Fitting a minibinder to a PadR family regulator

A single tryptophan stood among the leucines and phenylalanines of the binding site, a largely helical surface edged with charged and polar side chains. The site belonged to a PadR family DNA-binding transcriptional regulator from Sphingopyxis sp. JAI128, possibly represented here by just one domain. Its designed partner was a helical minibinder of 69 residues.

Target sequence: MTGELRRGSLVIAVLCGLQEERSGGALKVRLADSGVSITEGALYPMLRRLEVQGLLQSQWRMHDSRKKRFYLLTPDGQRARDFLLSNWRTFDTAFEGLRS

Starting binder sequence: DDERRRRRSSPFRDMRRAAKRLMRIVRRRARDGGDSPDEVARAAALAVFYAAFYLLDPDEAERLLRRLQ

Here is the predicted structure of the unmutated complex.
């Protein structure tokens, strides 16, 4: 269960990092700026799986004269993000209580 | 009839249903039946992270629930 929970936390971070459309590289930078380190080898398979599940969609776009793949949340992805965030406070309170 | 219920559910609905099942299992196995505020909070936290994992890998998430039942 522990490894699955850790991957769940990364999913939450990814959904939050796509409040707006981003390329995969820009998303990785955004996550790192917030203190969430994830390798490309972990990030891109996660993005693919979330897209297969219908939570993300992607499009090729021209950016600086190059084609890049950009990701954004679908309506289902937005609902999932909002559900997870609305329940996050309960976890944080419980964890801090155990540390005191 | 059942054909409409067999249409693919949204990933969000499936995830929520599985997370509720996990909460029930965790609370049922707590010494006090999971009714104390601390046990409710612990079960909810586990459910949040489990729900997020479900979005990544629903087949493995379902296998985990079956092992716990």
């Amino acid at each position: 269960m522990t490894g699955e929970l850790r991957r769940g936390s990364l999913v939450i971070a990814v959904l939050c990092g796509l409040q707006e459309e981003r390329s995969g590289g820009a998303l990785k930078v955004r996550l790192a700026d917030s203190g969430v380190s994830i390798t490309e080898g972990a990030l891109y398979p996660m993005l693919r799986r979330l897209e297969v599940q219908g939570l993300l969609q992607s499009q090729w776009r021209m950016h600086d004269s190059r084609k890049k793949r950009f990701y954004l949340l679908t309506p289902d992805g937005q609902r999932a993000r909002d559900f997870l965030l609305s329940n996050w406070r309960t976890f944080d309170t419980a964890f801090e209580g155990l540390r005191s | 009839d059942d054909e409409r219920r067999r249409r693919r559910s949204s990933p969000f609905r499936d995830m929520r249903r599985a997370a509720k099942r996990l909460m029930r299992i965790v609370r049922r196995r707590a010494r006090d039946g999971g009714d104390s505020p601390d046990e409710v909070a612990r079960a909810a936290a586990l459910a949040v992270f489990y729900a997020a994992f479900y979005l990544l890998d629903p087949d493995e998430a379902e296998r985990l629930l079956r092992r716990l039942q």

Every structure and outcome below was predicted by computation, and none was checked by experiment. Each variant was built on the incumbent, the best design up to that point, and compared with it. All swaps were made in the binder, whose second and third helices supplied most of the interface.

1. The first variant had glutamine in place of Arg16, which lay against the target's Phe83, and glycine in place of Phe49, which nestled among the target's Leu5, Ser9, Ile12 and Trp88. Following these swaps, the complex showed greatly impaired predicted binding, and no reliable arrangement emerged. Emptying a hydrophobic pocket was the likelier cause, although the glutamine may have contributed.

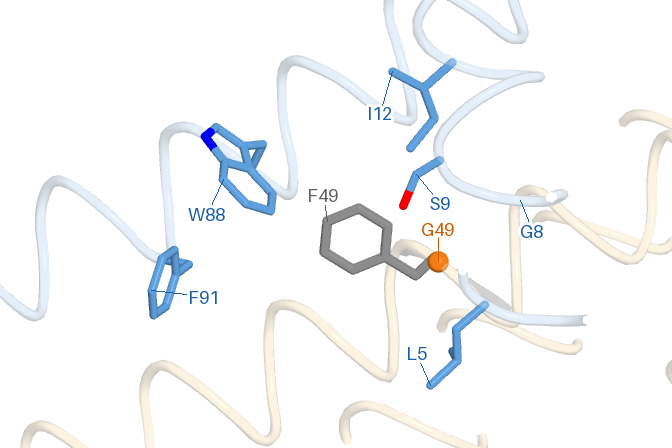
Glycine in place of Phe49 near the target's Leu5, Ile12 and Trp88, with the old side chain in gray, the new residue in orange and target residues in blue. Dashes in these pictures mark polar contacts in a single prediction; only those that persist from model to model count as bonds in the text.

2. Tryptophan went in place of Tyr50, which grazed the target's Leu5, and phenylalanine in place of Leu64, which met the target's Met1 and Glu4. The changes left the binder's predicted affinity essentially unaltered. Trp50 still only grazed Leu5, and Phe64 kept Met1 but not Glu4. Both positions seemed too peripheral for larger rings to matter.

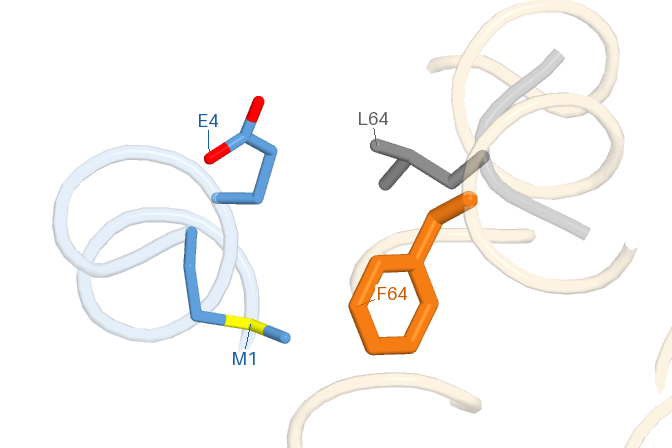
Phenylalanine in place of Leu64, beside the target's Met1 and Glu4.

3. Glycine was put in place of Ala52, whose methyl group sat among the target's Gly8, Val11, Ile12 and Leu84. Set against the incumbent, the variant came out about even in computed affinity. Glycine made only faint contact with the same residues, suggesting that the methyl contributed little where the helices approached so closely.

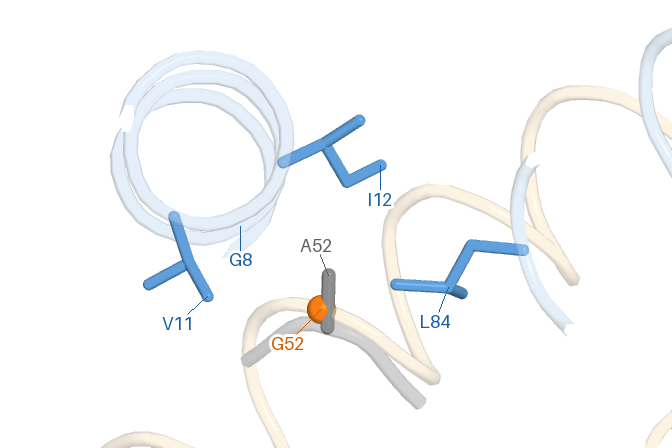
Glycine in place of Ala52, facing the target's Gly8, Val11, Ile12 and Leu84.

4. This variant carried histidine in place of Asp57, a loop residue salt-bridged to the target's Arg49, and lysine in place of Pro58, which touched the target's Gln53. Following the swaps, modelled binding was impaired, and the binder could not be placed with confidence. A positive charge near Arg49, or the loss of proline's rigidity at the start of the fourth helix, might have been responsible; the two swaps were not separated.

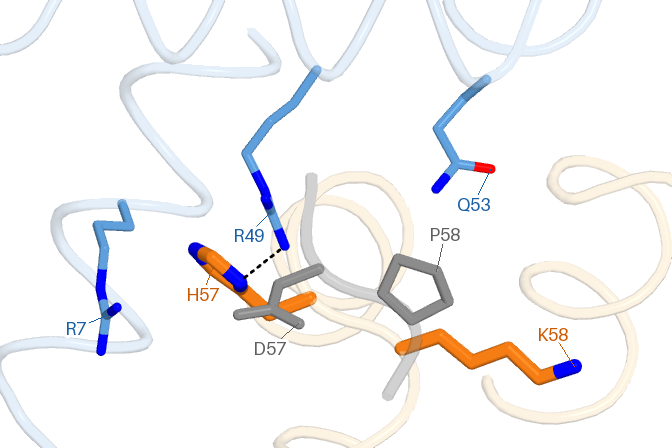
Histidine and lysine in place of Asp57 and Pro58, near the target's Arg7, Arg49 and Gln53.

5. Tryptophan was tried in place of Ala51, which just reached the target's Leu84. The change decreased the binder's predicted affinity. Yet the indole met the target's Phe83, Leu84 and Asn87, and earlier residues of the third helix gained contacts too. These gains did not explain the decline, though so large a ring may have crowded the helices.

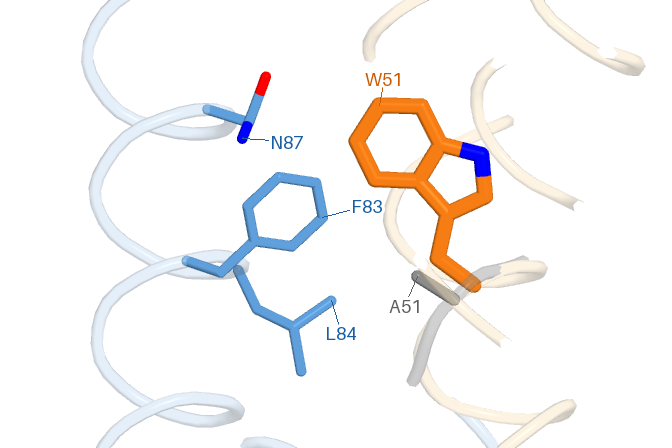
Tryptophan in place of Ala51, beside the target's Phe83, Leu84 and Asn87.

6. Alanine went in place of Phe53, whose ring rested against the target's Glu4 and Arg7. In expected affinity the variant came out far behind the incumbent, with no dependable model of the complex. Even charged side chains offer methylene groups for a ring to cover, and a methyl group was presumably too short to do so.

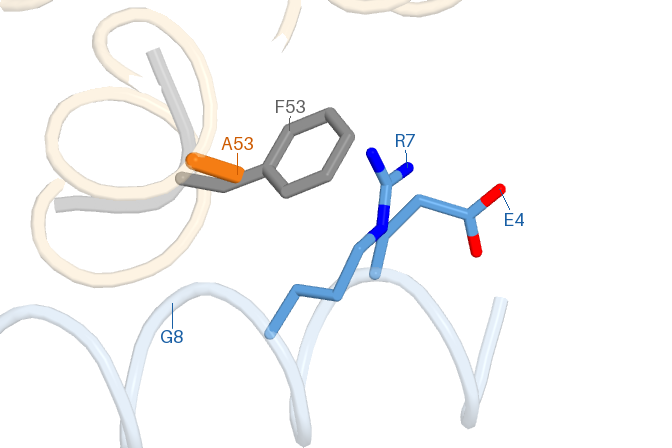
Alanine in place of Phe53, opposite the target's Glu4, Arg7 and Gly8.

7. Phenylalanine was put in place of Arg16, the neighbour of the target's Phe83. Following this swap, the complex showed impaired predicted binding. The new ring still touched Phe83, and the binder's Met15 gained contact with the target's Ala80 and Leu84, so the contacts gave no clear reason. Arginine's flexible, charged side chain may have suited this edge better than a second ring.

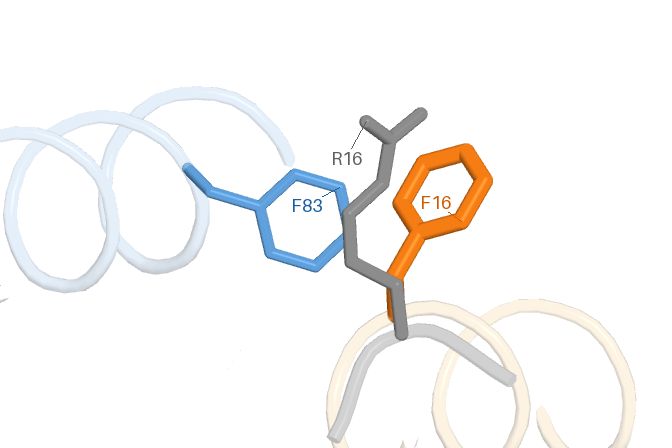
Phenylalanine in place of Arg16, next to the target's Phe83.

8. Methionine went in place of the binder's Leu55, which met the target's own Leu55. The change sharply decreased computed affinity and left the binder's position uncertain. Both side chains are hydrophobic and similar in volume, so leucine's compact, forked shape was probably what this spot required.

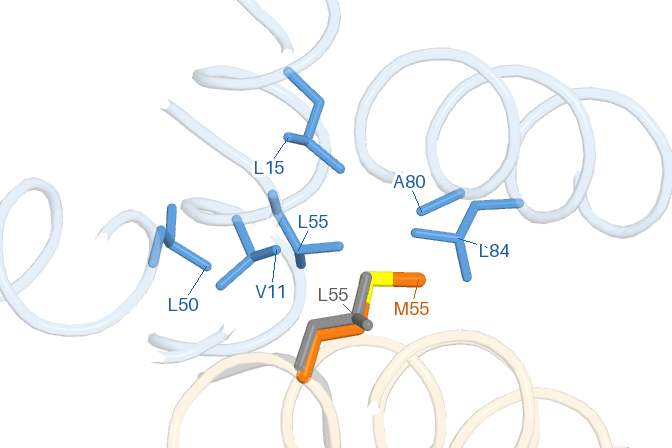
Methionine in place of the binder's Leu55, near the target's Val11, Leu15, Leu50 and Leu55.

9. Arginine was tried in place of Ser10, a loop residue with no lasting hold on the target. The variant's predicted affinity came out behind the incumbent's. Arginine found no steady partner either, although the target's Asp76 lay nearby. The contacts left the loss unexplained, but serine often caps the start of a helix and may have done so here.

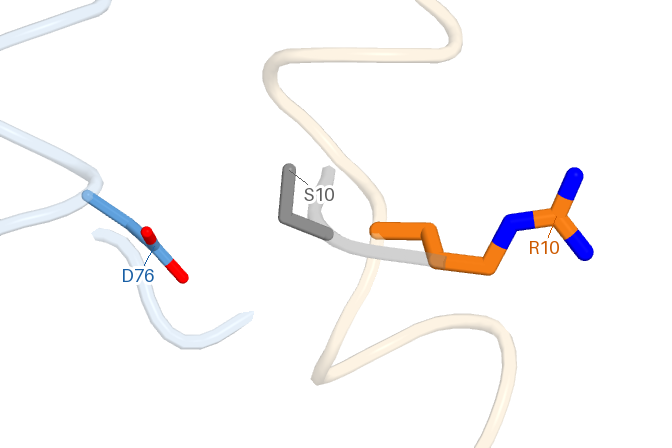
Arginine in place of Ser10, near the target's Asp76.

10. This variant combined proline in place of Ala52, which faced the target's Gly8, Val11, Ile12 and Leu84, with tryptophan in place of Phe53, which covered the target's Glu4 and Arg7. Following the swaps, modelled binding was severely impaired, and no trustworthy complex resulted. Proline interrupts a helix's backbone hydrogen bonds and tryptophan needs extra room, so either could have been the cause.

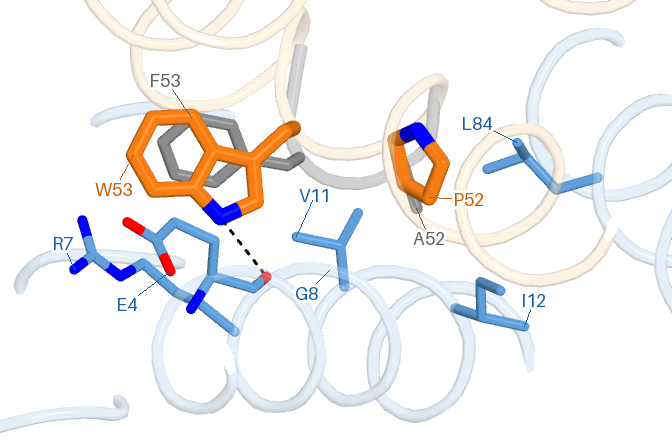
Proline and tryptophan in place of Ala52 and Phe53, near the target's Glu4, Arg7, Gly8 and Ile12.

11. Leucine went in place of Ala44, which had no regular target contact, and phenylalanine in place of Asp57, the salt-bridge partner of the target's Arg49. The changes increased the binder's predicted affinity, and the variant became the incumbent. Leu44 reached the target's Phe91, while Phe57 lay against Arg49. Added hydrophobic contact, or a ring's attraction to a cation, could have helped, but neither swap was tested alone. The salt bridge was evidently dispensable in this pairing.

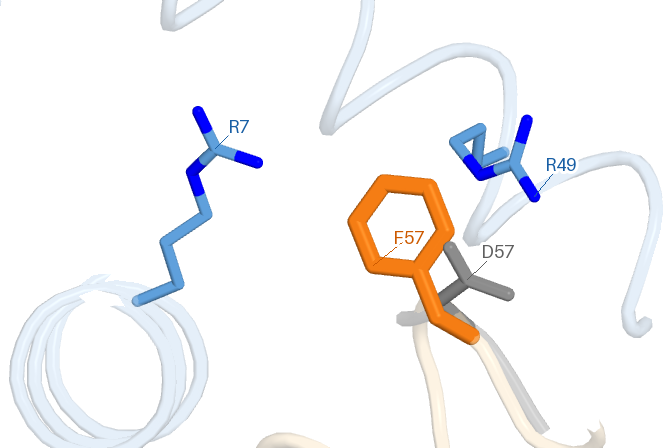
Phenylalanine in place of Asp57, near the target's Arg7 and Arg49.

12. Glycine was put in place of Met23, which touched the target's Asn87. Against the new incumbent, computed affinity came out behind. That contact vanished, as did a backbone hydrogen bond between the binder's Leu56 and the target's Arg49, though some contacts formed along the third helix. Glycine may also have loosened the second helix.

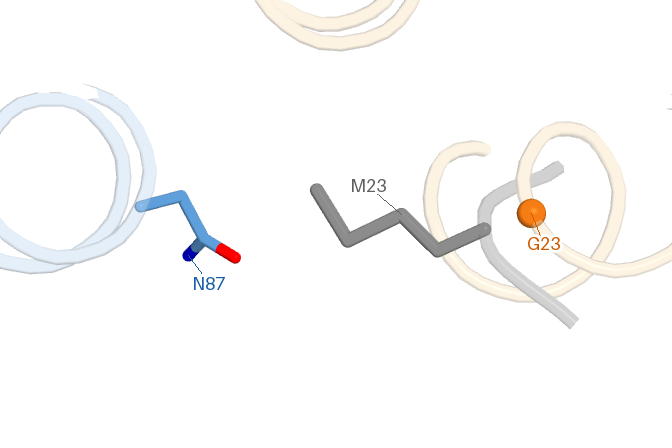
Glycine in place of Met23, opposite the target's Asn87.

13. Lysine went in place of Asp38, which had no consistent target partner, and tyrosine in place of Phe49, the ring among the target's Leu5, Ser9, Ile12 and Trp88. Following these swaps, predicted binding was practically unchanged, and neither was kept. Lys38 brushed the target's Phe95 and Leu98, while Tyr49 preserved the ring's contacts and added a hydrogen bond to Trp88. That bond may merely have repaid the cost of taking a hydroxyl out of water.

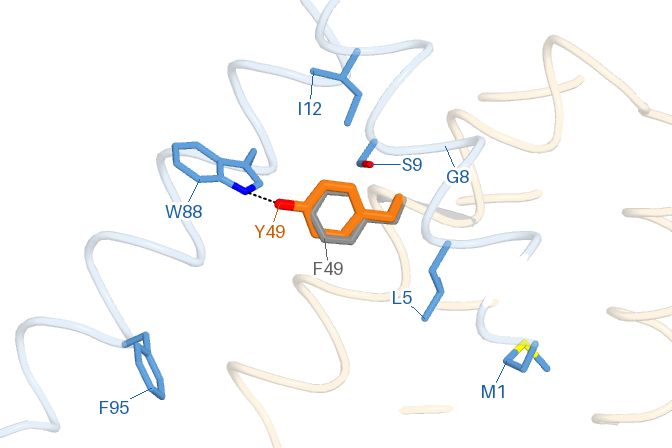
Tyrosine in place of Phe49, among the target's Leu5, Ser9, Ile12 and Trp88.

14. Isoleucine was tried in place of Leu44, which leaned on the target's Phe91. The change greatly decreased the binder's expected affinity. Ile44 still reached Phe91, but the binder's Met23 lost the target's Asn87 and its Val48 lost the target's Leu84. Branching closer to the backbone may have disturbed the surrounding fit.

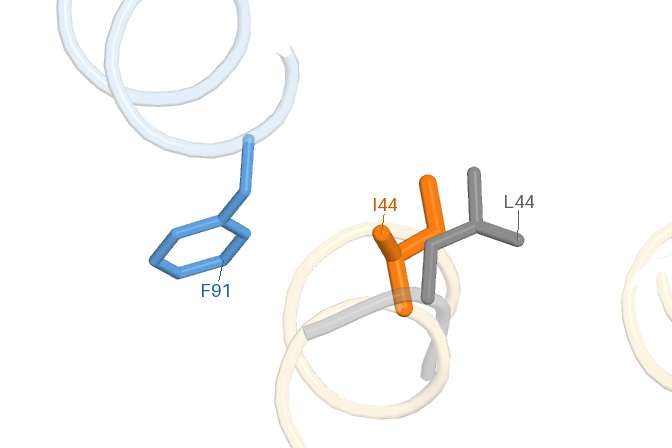
Isoleucine in place of Leu44, beside the target's Phe91.

15. Methionine went in place of Phe12, which lay across the target's Arg79, Ala80 and Phe83. The variant came out far behind the incumbent in predicted affinity. Methionine touched the same residues, though the backbone hydrogen bond from the binder's Leu56 to the target's Arg49 was lost. A flexible chain was probably a poor substitute for a flat ring between an arginine and a phenylalanine.

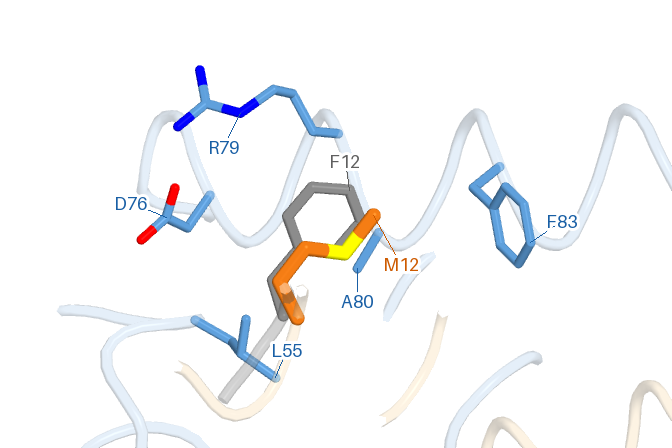
Methionine in place of Phe12, near the target's Arg79, Ala80 and Phe83.

16. Methionine was put in place of Ala45, which touched the target's Phe91. Following the swap, the complex showed improved modelled binding, and this variant became the incumbent. Met45 stretched across the target's Trp88, Phe91, Asp92 and Phe95, and the binder's Ala41 now met Phe95. Its pliable, sulfur-bearing chain apparently filled space among the rings, outweighing a lost contact between the binder's Met23 and the target's Asn87.

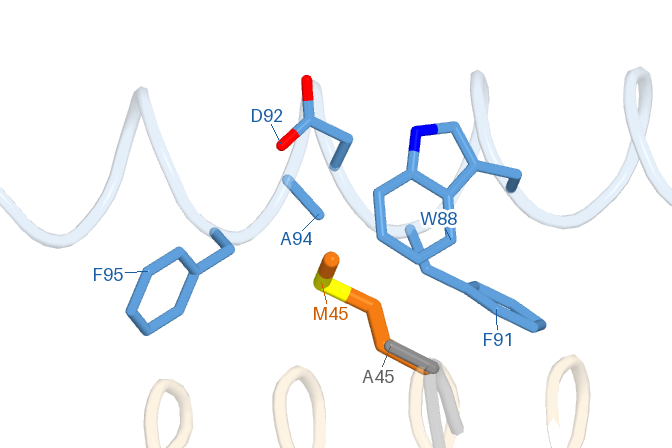
Methionine in place of Ala45, among the target's Trp88, Phe91, Asp92 and Phe95.

17. Asparagine went in place of Val48, which sat among the target's Leu84, Asn87, Trp88 and Phe91, and phenylalanine in place of the binder's Leu55, which met the target's Leu55. Together the changes greatly decreased predicted affinity. Asn48 formed hydrogen bonds to Asn87 and the backbone of Leu84 but gave up the aromatic neighbours, while Phe55 additionally reached the target's Ala80. A polar group in a greasy setting, an oversized ring, or both could have been to blame.

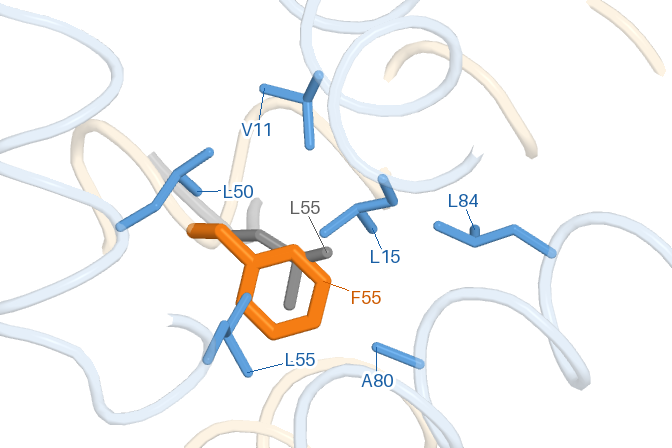
Phenylalanine in place of the binder's Leu55, near the target's Leu55, Ala80 and Leu84.

18. Tyrosine was tried in place of Met15, which rested against the target's Ala80 and Phe83. In computed affinity the variant fell far behind the incumbent, and no convincing binding arrangement was found. A rigid ring with a polar tip probably could not follow the contours that methionine fitted.

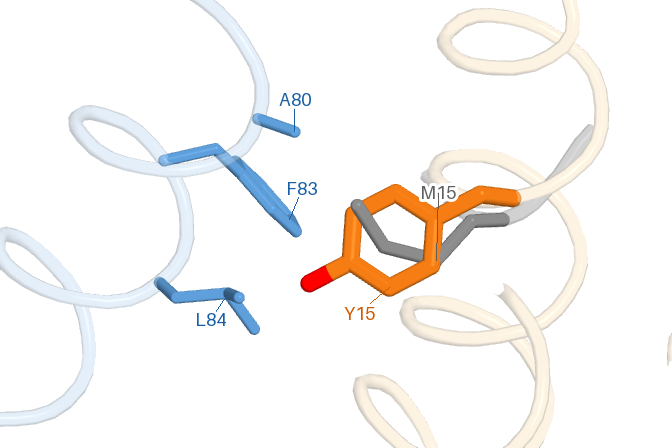
Tyrosine in place of Met15, near the target's Ala80, Phe83 and Leu84.

19. Leucine went in place of Ala41, which touched the target's Phe95. Following this swap, the complex showed improved predicted binding, and the variant became the incumbent. Leu41 met the target's Phe91, Ala94, Phe95 and Leu98, while the binder's Met45 let go of Phe95. The larger side chain seemed to cover a hydrophobic patch that alanine had left largely open.

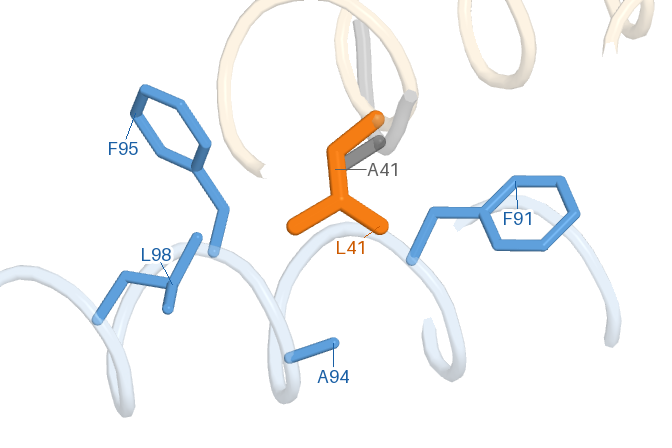
Leucine in place of Ala41, among the target's Phe91, Ala94, Phe95 and Leu98.

That variant was the best overall, carrying Leu41, Leu44, Met45 and Phe57. Its predicted binding was far better than that of the starting design, and its interface was modelled with confidence.

Final binder sequence: DDERRRRRSSPFRDMRRAAKRLMRIVRRRARDGGDSPDEVLRALMLAVFYAAFYLLFPDEAERLLRRLQ

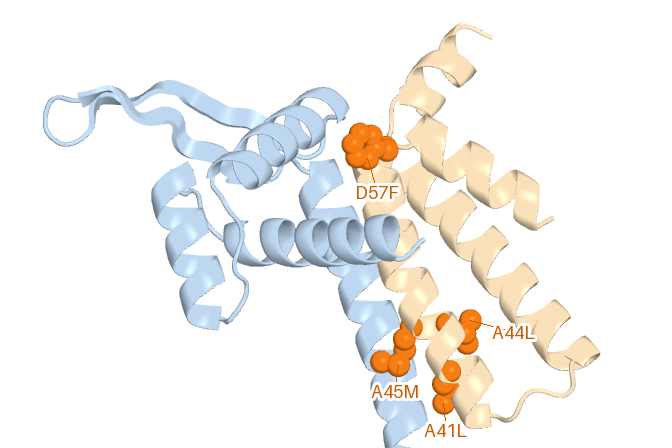
The final complex, with the target in pale blue, the binder in pale orange and side chains that differ from the start as orange spheres.

Taken together, the predictions favored a continuous hydrophobic face along the binder's third helix. The clearest gains came from replacing alanines with leucine at 41 and methionine at 45, against the target helix running from Trp88 to Leu98. Leucine at 44 and phenylalanine at 57 were favored as a pair. Further along that face, the preferred pattern was valine at 48, an aromatic ring at 49 beside the target's Trp88, alanine or glycine at 52, phenylalanine at 53 over the target's Glu4 and Arg7, and leucine at 55. In the binder's second helix, the predictions favored Phe12, Met15 and Arg16 around the target's Phe83, with Met23 retained and Ser10 just ahead of the helix.

They argued against stripping side chains from 23 or 53, against bulky rings at 15, 16 or 51, and against treating hydrophobic residues as interchangeable at 12, 44 or 55. Glycine at 49, asparagine at 48, proline at 52 and the histidine–lysine pair at 57 and 58 were also suspect, though each was seen only in a double swap. Extra contacts and hydrogen bonds did not by themselves raise predicted affinity; what the predictions favored was a nonpolar side chain shaped to the space available.